Client: The site I'm interested in centres on an isoleucine in one of the target's strands. The target is a bacterial HicB family antitoxin from a type II toxin-antitoxin system, possibly just one domain, and the binder is a nanobody.

Target sequence: MKFVITLERDEDGIWIAECPSIPGCISQGATKDEAVASIHEAILGCLEVRAEQGMPLTVETRLVEVAVA

Starting nanobody: QVQLVESGGGLVQAGGSLRLSCAASGLTFSDYLTGWFRQAPGKEREFVAAIIGGRRTYYADSVKGRFTISRDNSKNTQYLQMNSLKPEDTAVYYCAASRYGIYYDDGGYDYWGQGTQVTVSS

Predicted complex (target, then binder):
């Protein structure tokens, strides 16, 4: 499976990664690459937890086109 | 060996305040997703608050605006400032930590403290 992730560097320089299709799935890293490696492991663990709880593995995500100024 | 040790619980009147502390050894909180959960008698353990990175915080709706999670990385300690306490906040409060996961789900946390009792009288 493929997942879209978001990456954001906070004001203290720490990279925060989230997986939008798995609500609340997050990780961090000191570098962007570390955060990406960590979210990979987080996704695997999050899918296992959601499956054990009888939840849908993911929520729907979509691309939306917006015209900006 | 990882240990999380909570302190600061006790008996308080409704409308009062308490500050919980959780000191860690064997791990560095600044590298972790950390949070607080609570369990009232006869209920399932529920999410209270979490913090990741330097300052990114999350709260359960029932405590938002009243509770504040924070960390002091120099002391390897996280805090939960609880204001405007209500009888329904009565519970055992647990410190939790994980490298990553679902911040609001207790199944996503690897390390847990022993808990500290908070009792709010009316």
């Amino acid at each position: 499976m493929k997942f879209v992730i978001t990456l954001e560097r906070d004001e203290d320089g720490i990279w925060i990664a989230e997986c939008p299709s798995i609500p609340g799935c997050i990780s961090q890293g000191a570098t962007k690459d570390e955060a990406v490696a960590s979210i990979h492991e987080a996704i695997l663990g999050c899918l296992e937890v959601r499956a054990e709880q009888g939840m849908p593995l993911t929520v729907e995500t979509r691309l939306v086109e917006v015209a900006v100024a | 060996q990882v240990q999380l040790v909570e302190s600061g619980g006790g008996l308080v009147q409704a409308g009062g305040s308490l500050r919980l502390s959780c000191a860690a050894s064997g791990l560095t909180f600044s590298d972790y997703l950390t949070g607080w959960f609570r369990q009232a008698p006869g209920k399932e353990r529920e999410f209270v608050a979490a913090i990741i990175g330097g300052r990114r915080t999350y709260y359960a709706d029932s405590v938002k605006g009243r509770f504040t999670i924070s960390r002091d990385n120099s002391k390897n300690t996280q805090y939960l400032q609880m204001n405007s306490l209500k009888p329904e906040d009565t519970a055992v409060y647990y410190c939790a930590a994980s490298r990553y996961g679902i911040y609001y789900d207790d199944g996503g946390y690897d390390y847990w403290g022993q808990g500290t009792q908070v009792t709010v009288s009316s």

Consultant: That is target Ile26, numbering sequentially along each chain rather than by an antibody scheme. Nanobody Leu33 in CDR1, Ile52 and Tyr58 in CDR2, and Tyr103 in CDR3 gather around it. Every structure and binding effect we discuss is computed, with nothing measured. Each mutant is made from, and compared with, the best design so far, which I'll call the template.

Client: Would Y32S, L33F and I52T together help or hurt the interaction?

Consultant: Hurt, and badly, the prediction says. In the template, binder Tyr32 grazes target Gln28, Leu33 rests on target Ile26, and Ile52 covers target Ile16, Ile26, Ser27 and Gln28. The mutant has no reliable placement. Disturbed hydrophobic packing is a plausible cause, but no single mutation can be blamed.

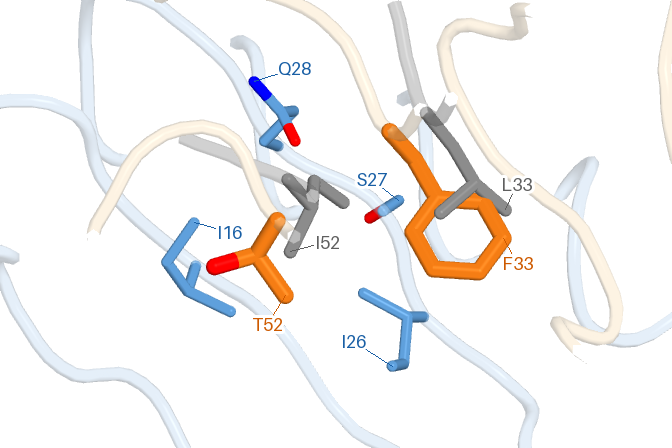
I52T and L33F beside target Ile16, Ile26, Ser27 and Gln28, with old side chains gray, new ones orange and target residues blue. In every panel, a dashed line is a polar contact in that particular model; the text goes by what most predictions agree on, which may be fewer bonds.

Client: Can Y103L be regarded as beneficial for engaging the target?

Consultant: No, it is predicted to be inconsequential. Leucine keeps this CDR3 position's backbone hydrogen bond to target Gly24 and still lies against Gly24 and Ile26, so the ring seems dispensable. Binder Leu33, Tyr100 and Ile102 lose some packing, and the template keeps tyrosine.

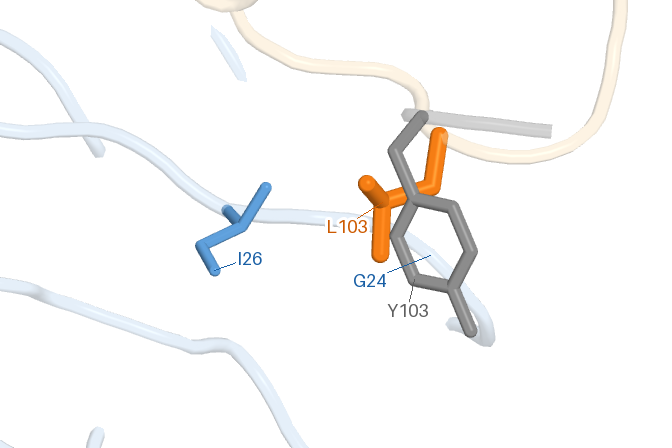
Y103L beside target Gly24 and Ile26.

Client: Does the G53S mutant represent an improvement in binding?

Consultant: No, a predicted regression. Gly53 in CDR2 hydrogen-bonds through its backbone to target Gln28, whereas the serine mutant cannot be placed with confidence. The loop may need glycine's small size or unusual backbone angles.

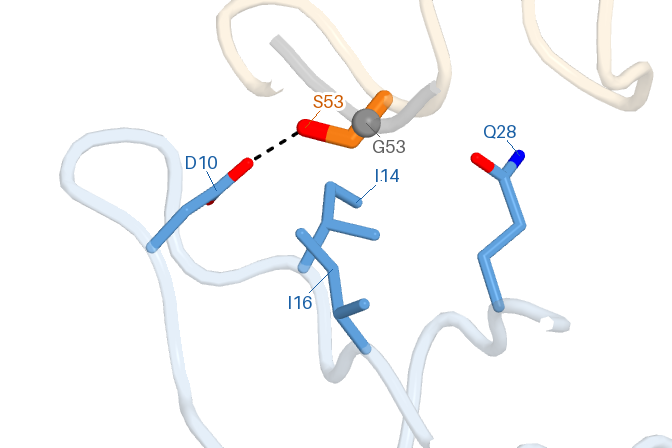
G53S with target Asp10, Ile14, Ile16 and Gln28.

Client: Suppose I claim that D31T and the template bind about equally. True or false?

Consultant: True, as modelled. Aspartate and threonine at this CDR1 position each only brush target Gln28, so there is apparently little to lose or gain. Asp31 stays in the template.

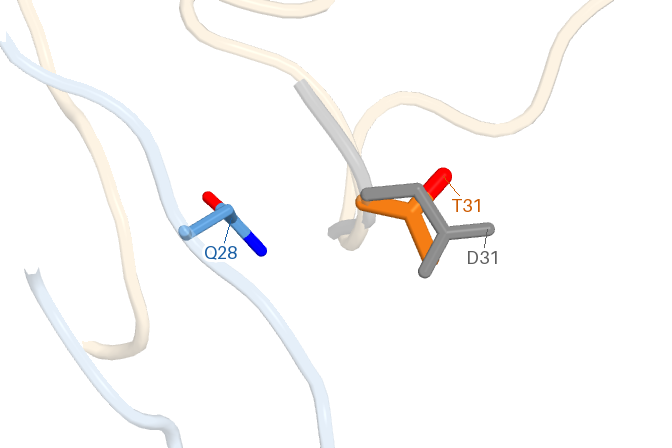
D31T near target Gln28.

Client: Quick check on Y32Q: gain, loss or wash?

Consultant: A predicted wash, and it isn't kept. Glutamine in CDR1 skims target Gln28 just as tyrosine does, suggesting that the ring adds little here.

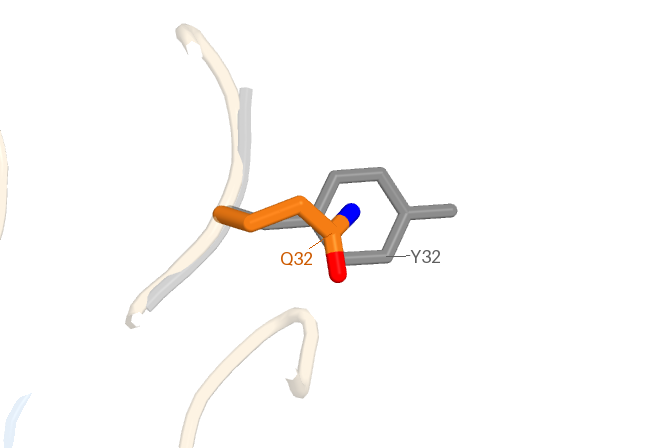
Y32Q, with no target residue close enough to be drawn.

Client: Would combining G53T, R56M and I102V help or hurt?

Consultant: It is expected to hurt severely. In the template, binder Gly53 bonds to target Gln28, Arg56 in CDR2 forms salt bridges with target Glu8 and Glu18, and Ile102 in CDR3 meets target Gly24 and Cys46. No trustworthy pose emerges for the mutant. Losing the glycine or the positive charge could be responsible, though the effects can't be separated.

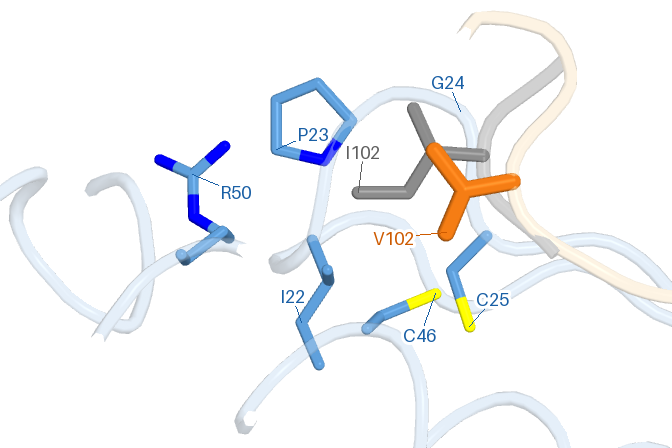
I102V with target Ile22, Pro23, Gly24, Cys25, Cys46 and Arg50.

Client: Can L33N be considered beneficial?

Consultant: No, it is computed to be highly detrimental. Binder Leu33 sits against target Ile26, and with asparagine the complex has no dependable arrangement. Asparagine is shorter and polar, so it probably makes a poor partner for that hydrophobic side chain.

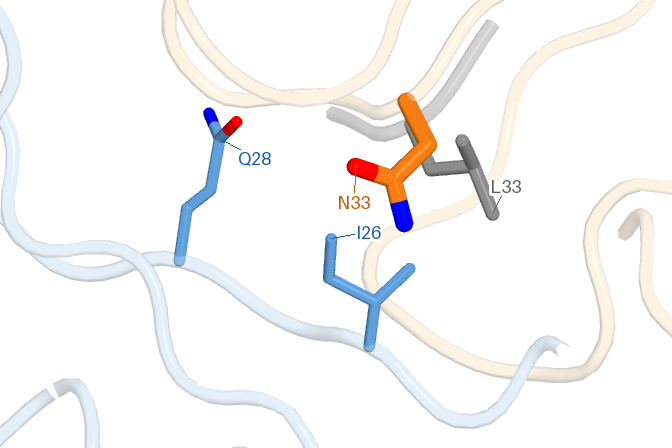
L33N beside target Ile26 and Gln28.

Client: Is the Y58I mutant an improvement?

Consultant: No, it models as a regression. Tyr58 in CDR2 reaches target Ile26, while isoleucine finds no lasting contact, perhaps because it is too short. Contacts shift elsewhere too: binder Tyr32 and Arg99 gain backbone hydrogen bonds to target Gln28, binder Ser30 loses its own, and binder Ile52 comes away from target Ser27 and Gln28.

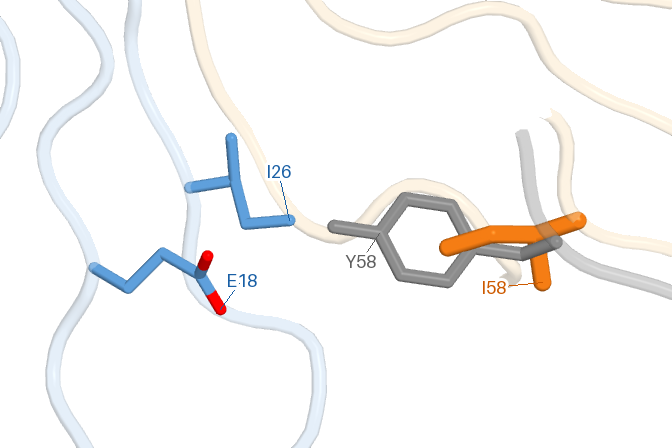
Y58I with target Glu18 and Ile26.

Client: True or false: Y100H and the template bind about equally?

Consultant: False; the mutant is predicted to bind better and becomes the template. In CDR3, histidine lies against target Ser27, Glu41 and Ala42, just as tyrosine does. Its smaller ring may fit more comfortably between strand and helix, but the contacts don't explain the gain.

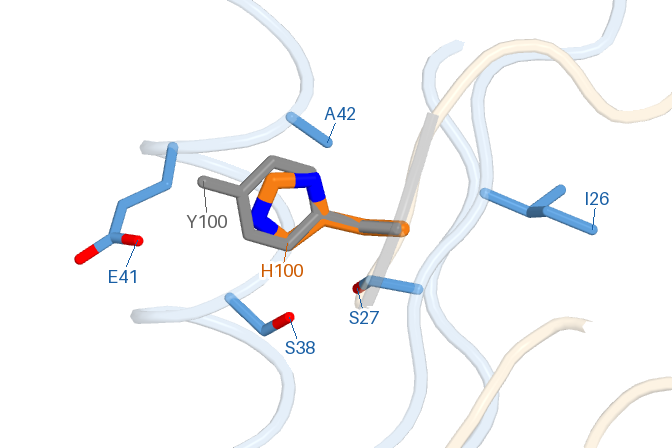
Y100H among target Ile26, Ser27, Ser38, Glu41 and Ala42.

Client: What about D31W, I102E and D105L together: gain, loss or wash?

Consultant: A predicted gain, and all three enter the template. Where binder Asp31 only brushes target Gln28, tryptophan spreads over Ile14, Gln28 and Ala30 and makes a backbone hydrogen bond to Gln28. Binder Glu102 retains isoleucine's contacts with target Ile22, Gly24, Cys25 and Cys46, adding a salt bridge to Arg50 on the target's helix. Further along CDR3, Asp105 hardly reaches target Val49 and Gln53, whereas leucine settles against target Met55.

Binder Tyr104 also gains a hydrogen bond to target Arg50, while binder Ser30 loses its bond to Gln28. More hydrophobic contact and a complementary charge both make chemical sense, but no one mutation can take the credit.

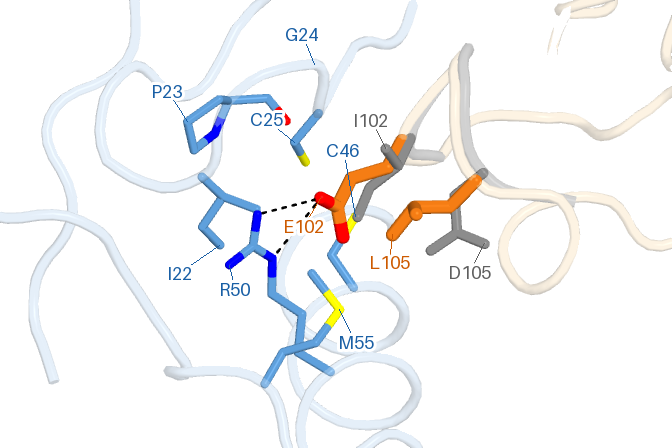
I102E and D105L with target Ile22, Gly24, Cys25, Cys46, Arg50 and Met55.

Client: Would H100N help or hurt?

Consultant: Help, according to the prediction, so it is carried forward. Asparagine gives up histidine's contact with target Glu41, stays against Ser27 and Ala42, and hydrogen-bonds to the backbone and side chain of target Ser38. Its compact amide seems well placed for these polar groups on the helix.

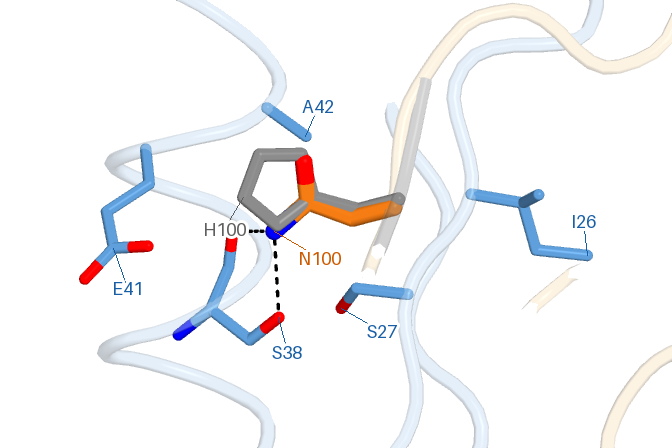
H100N among target Ile26, Ser27, Ser38, Glu41 and Ala42.

Client: Can G101N be regarded as beneficial?

Consultant: No, it is predicted to be strongly detrimental. Gly101 in CDR3 pairs backbone to backbone with target Ile26. Asparagine loses that hydrogen bond and makes only glancing contact with target Gly24, Ile26, Gly45, Cys46 and Val49. Binder Asn100 also loses its bonds to target Ser38. I infer that a side chain here pushes the loop off the strand.

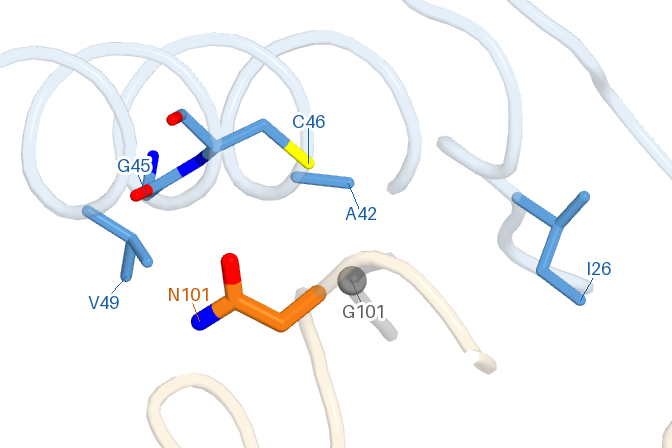
G101N with target Ile26, Ala42, Gly45, Cys46 and Val49.

Client: Does the mutant with Y32R, N100H and G107Q improve binding?

Consultant: No, the computed result is a large regression. In the current template, binder Tyr32 has a backbone hydrogen bond to target Gln28, Asn100 bonds to target Ser38, and Gly107 in CDR3 lightly touches target Val49. The mutant's position is too uncertain to read contacts from. Restoring histidine undoes an earlier gain, but a previous template holds its pose with His100, so the other mutations may well contribute.

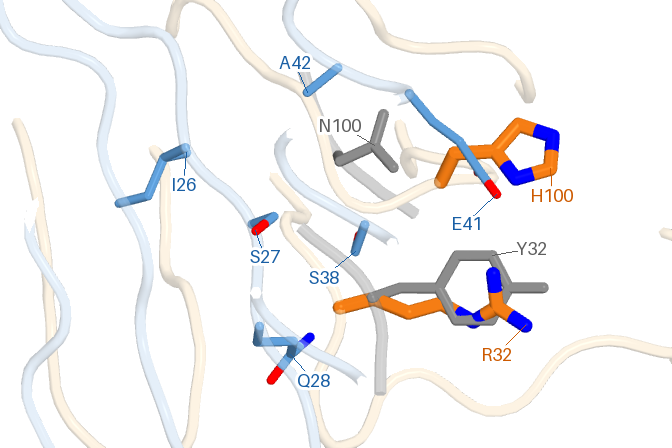
N100H and Y32R, laid onto the earlier design's pose, with target Ile26, Ser27, Gln28, Ser38, Glu41 and Ala42.

Client: Here's a claim: E102Y and the template bind about equally. True or false?

Consultant: False; predicted binding is far worse. Tyrosine still touches target Gly24, Cys46 and Arg50 and reaches Val49, but it leaves Ile22 and Cys25 and trades the Arg50 salt bridge for a hydrogen bond. Binder Asn100 loses its bond to the target's Ser38 backbone, Tyr104 its bond to Arg50, and Leu105 its contact with Met55. New contacts from binder Tyr58 to target Glu18 and binder Tyr104 to target Pro23 don't compensate. Lost charge and added bulk probably both matter.

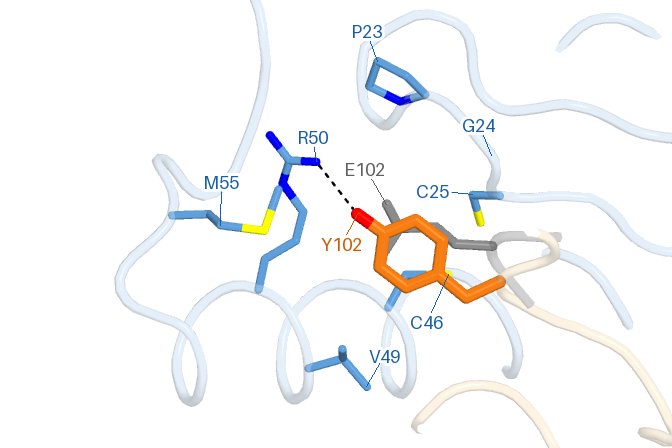
E102Y with target Pro23, Gly24, Cys25, Cys46, Val49, Arg50 and Met55.

Client: Sanity check on R56D: gain, loss or wash?

Consultant: A heavy predicted loss. Binder Arg56 pairs with target Glu8 and Glu18 and leans on Ile16, while the mutant yields no credible pose. Aspartate is short and negative, so it would likely give up that packing and repel the glutamates.

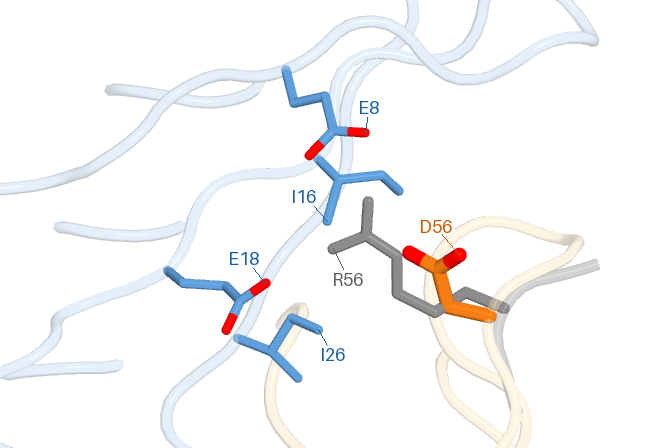
R56D, laid onto the earlier design's pose, with target Glu8, Ile16, Glu18 and Ile26.

Client: Would L105I help or hurt?

Consultant: Neither, really, as modelled. Both side chains meet target Met55, suggesting that either hydrophobic shape serves. Binder Arg55 loses its packing against target Glu11 at no evident cost, and the template keeps leucine.

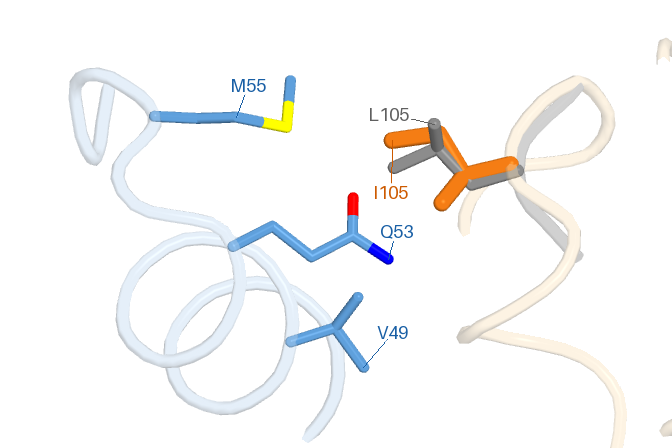
L105I near target Val49, Gln53 and Met55.

Client: Which design comes out best overall?

Consultant: The one carrying D31W, Y100N, I102E and D105L. It is predicted to bind far better than the start, although confidence in its modelled interface is only moderate.

Its sequence: QVQLVESGGGLVQAGGSLRLSCAASGLTFSWYLTGWFRQAPGKEREFVAAIIGGRRTYYADSVKGRFTISRDNSKNTQYLQMNSLKPEDTAVYYCAASRNGEYYLDGGYDYWGQGTQVTVSS

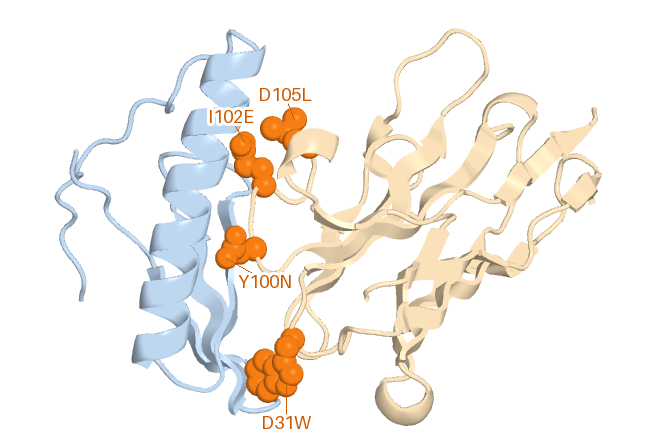
The whole final complex, with the target pale blue, the binder pale orange and side chains that differ from the start as orange spheres.

Client: So what does this target want from a binder?

Consultant: The predictions favor hydrophobic cover for target Ile26, supplied by binder Leu33, Ile52 and Tyr58, along with backbone pairing from binder Gly101 and position 103 to target Ile26 and Gly24. They favor matching charges on either side, with binder Arg56 facing target Glu8 and Glu18 and binder Glu102 facing target Arg50. At binder position 100, a small hydrogen-bonding amide does best of those tried. Tryptophan at 31 and an aliphatic residue at 105 suit the edges, though their benefit is seen only in combination with Glu102.

There is some latitude at binder positions 32, 103 and 105. The predictions argue against adding side chains at binder Gly53 or Gly101, making Leu33 polar, shortening Tyr58, reversing the charge of Arg56, or replacing Glu102 with a bulky neutral ring.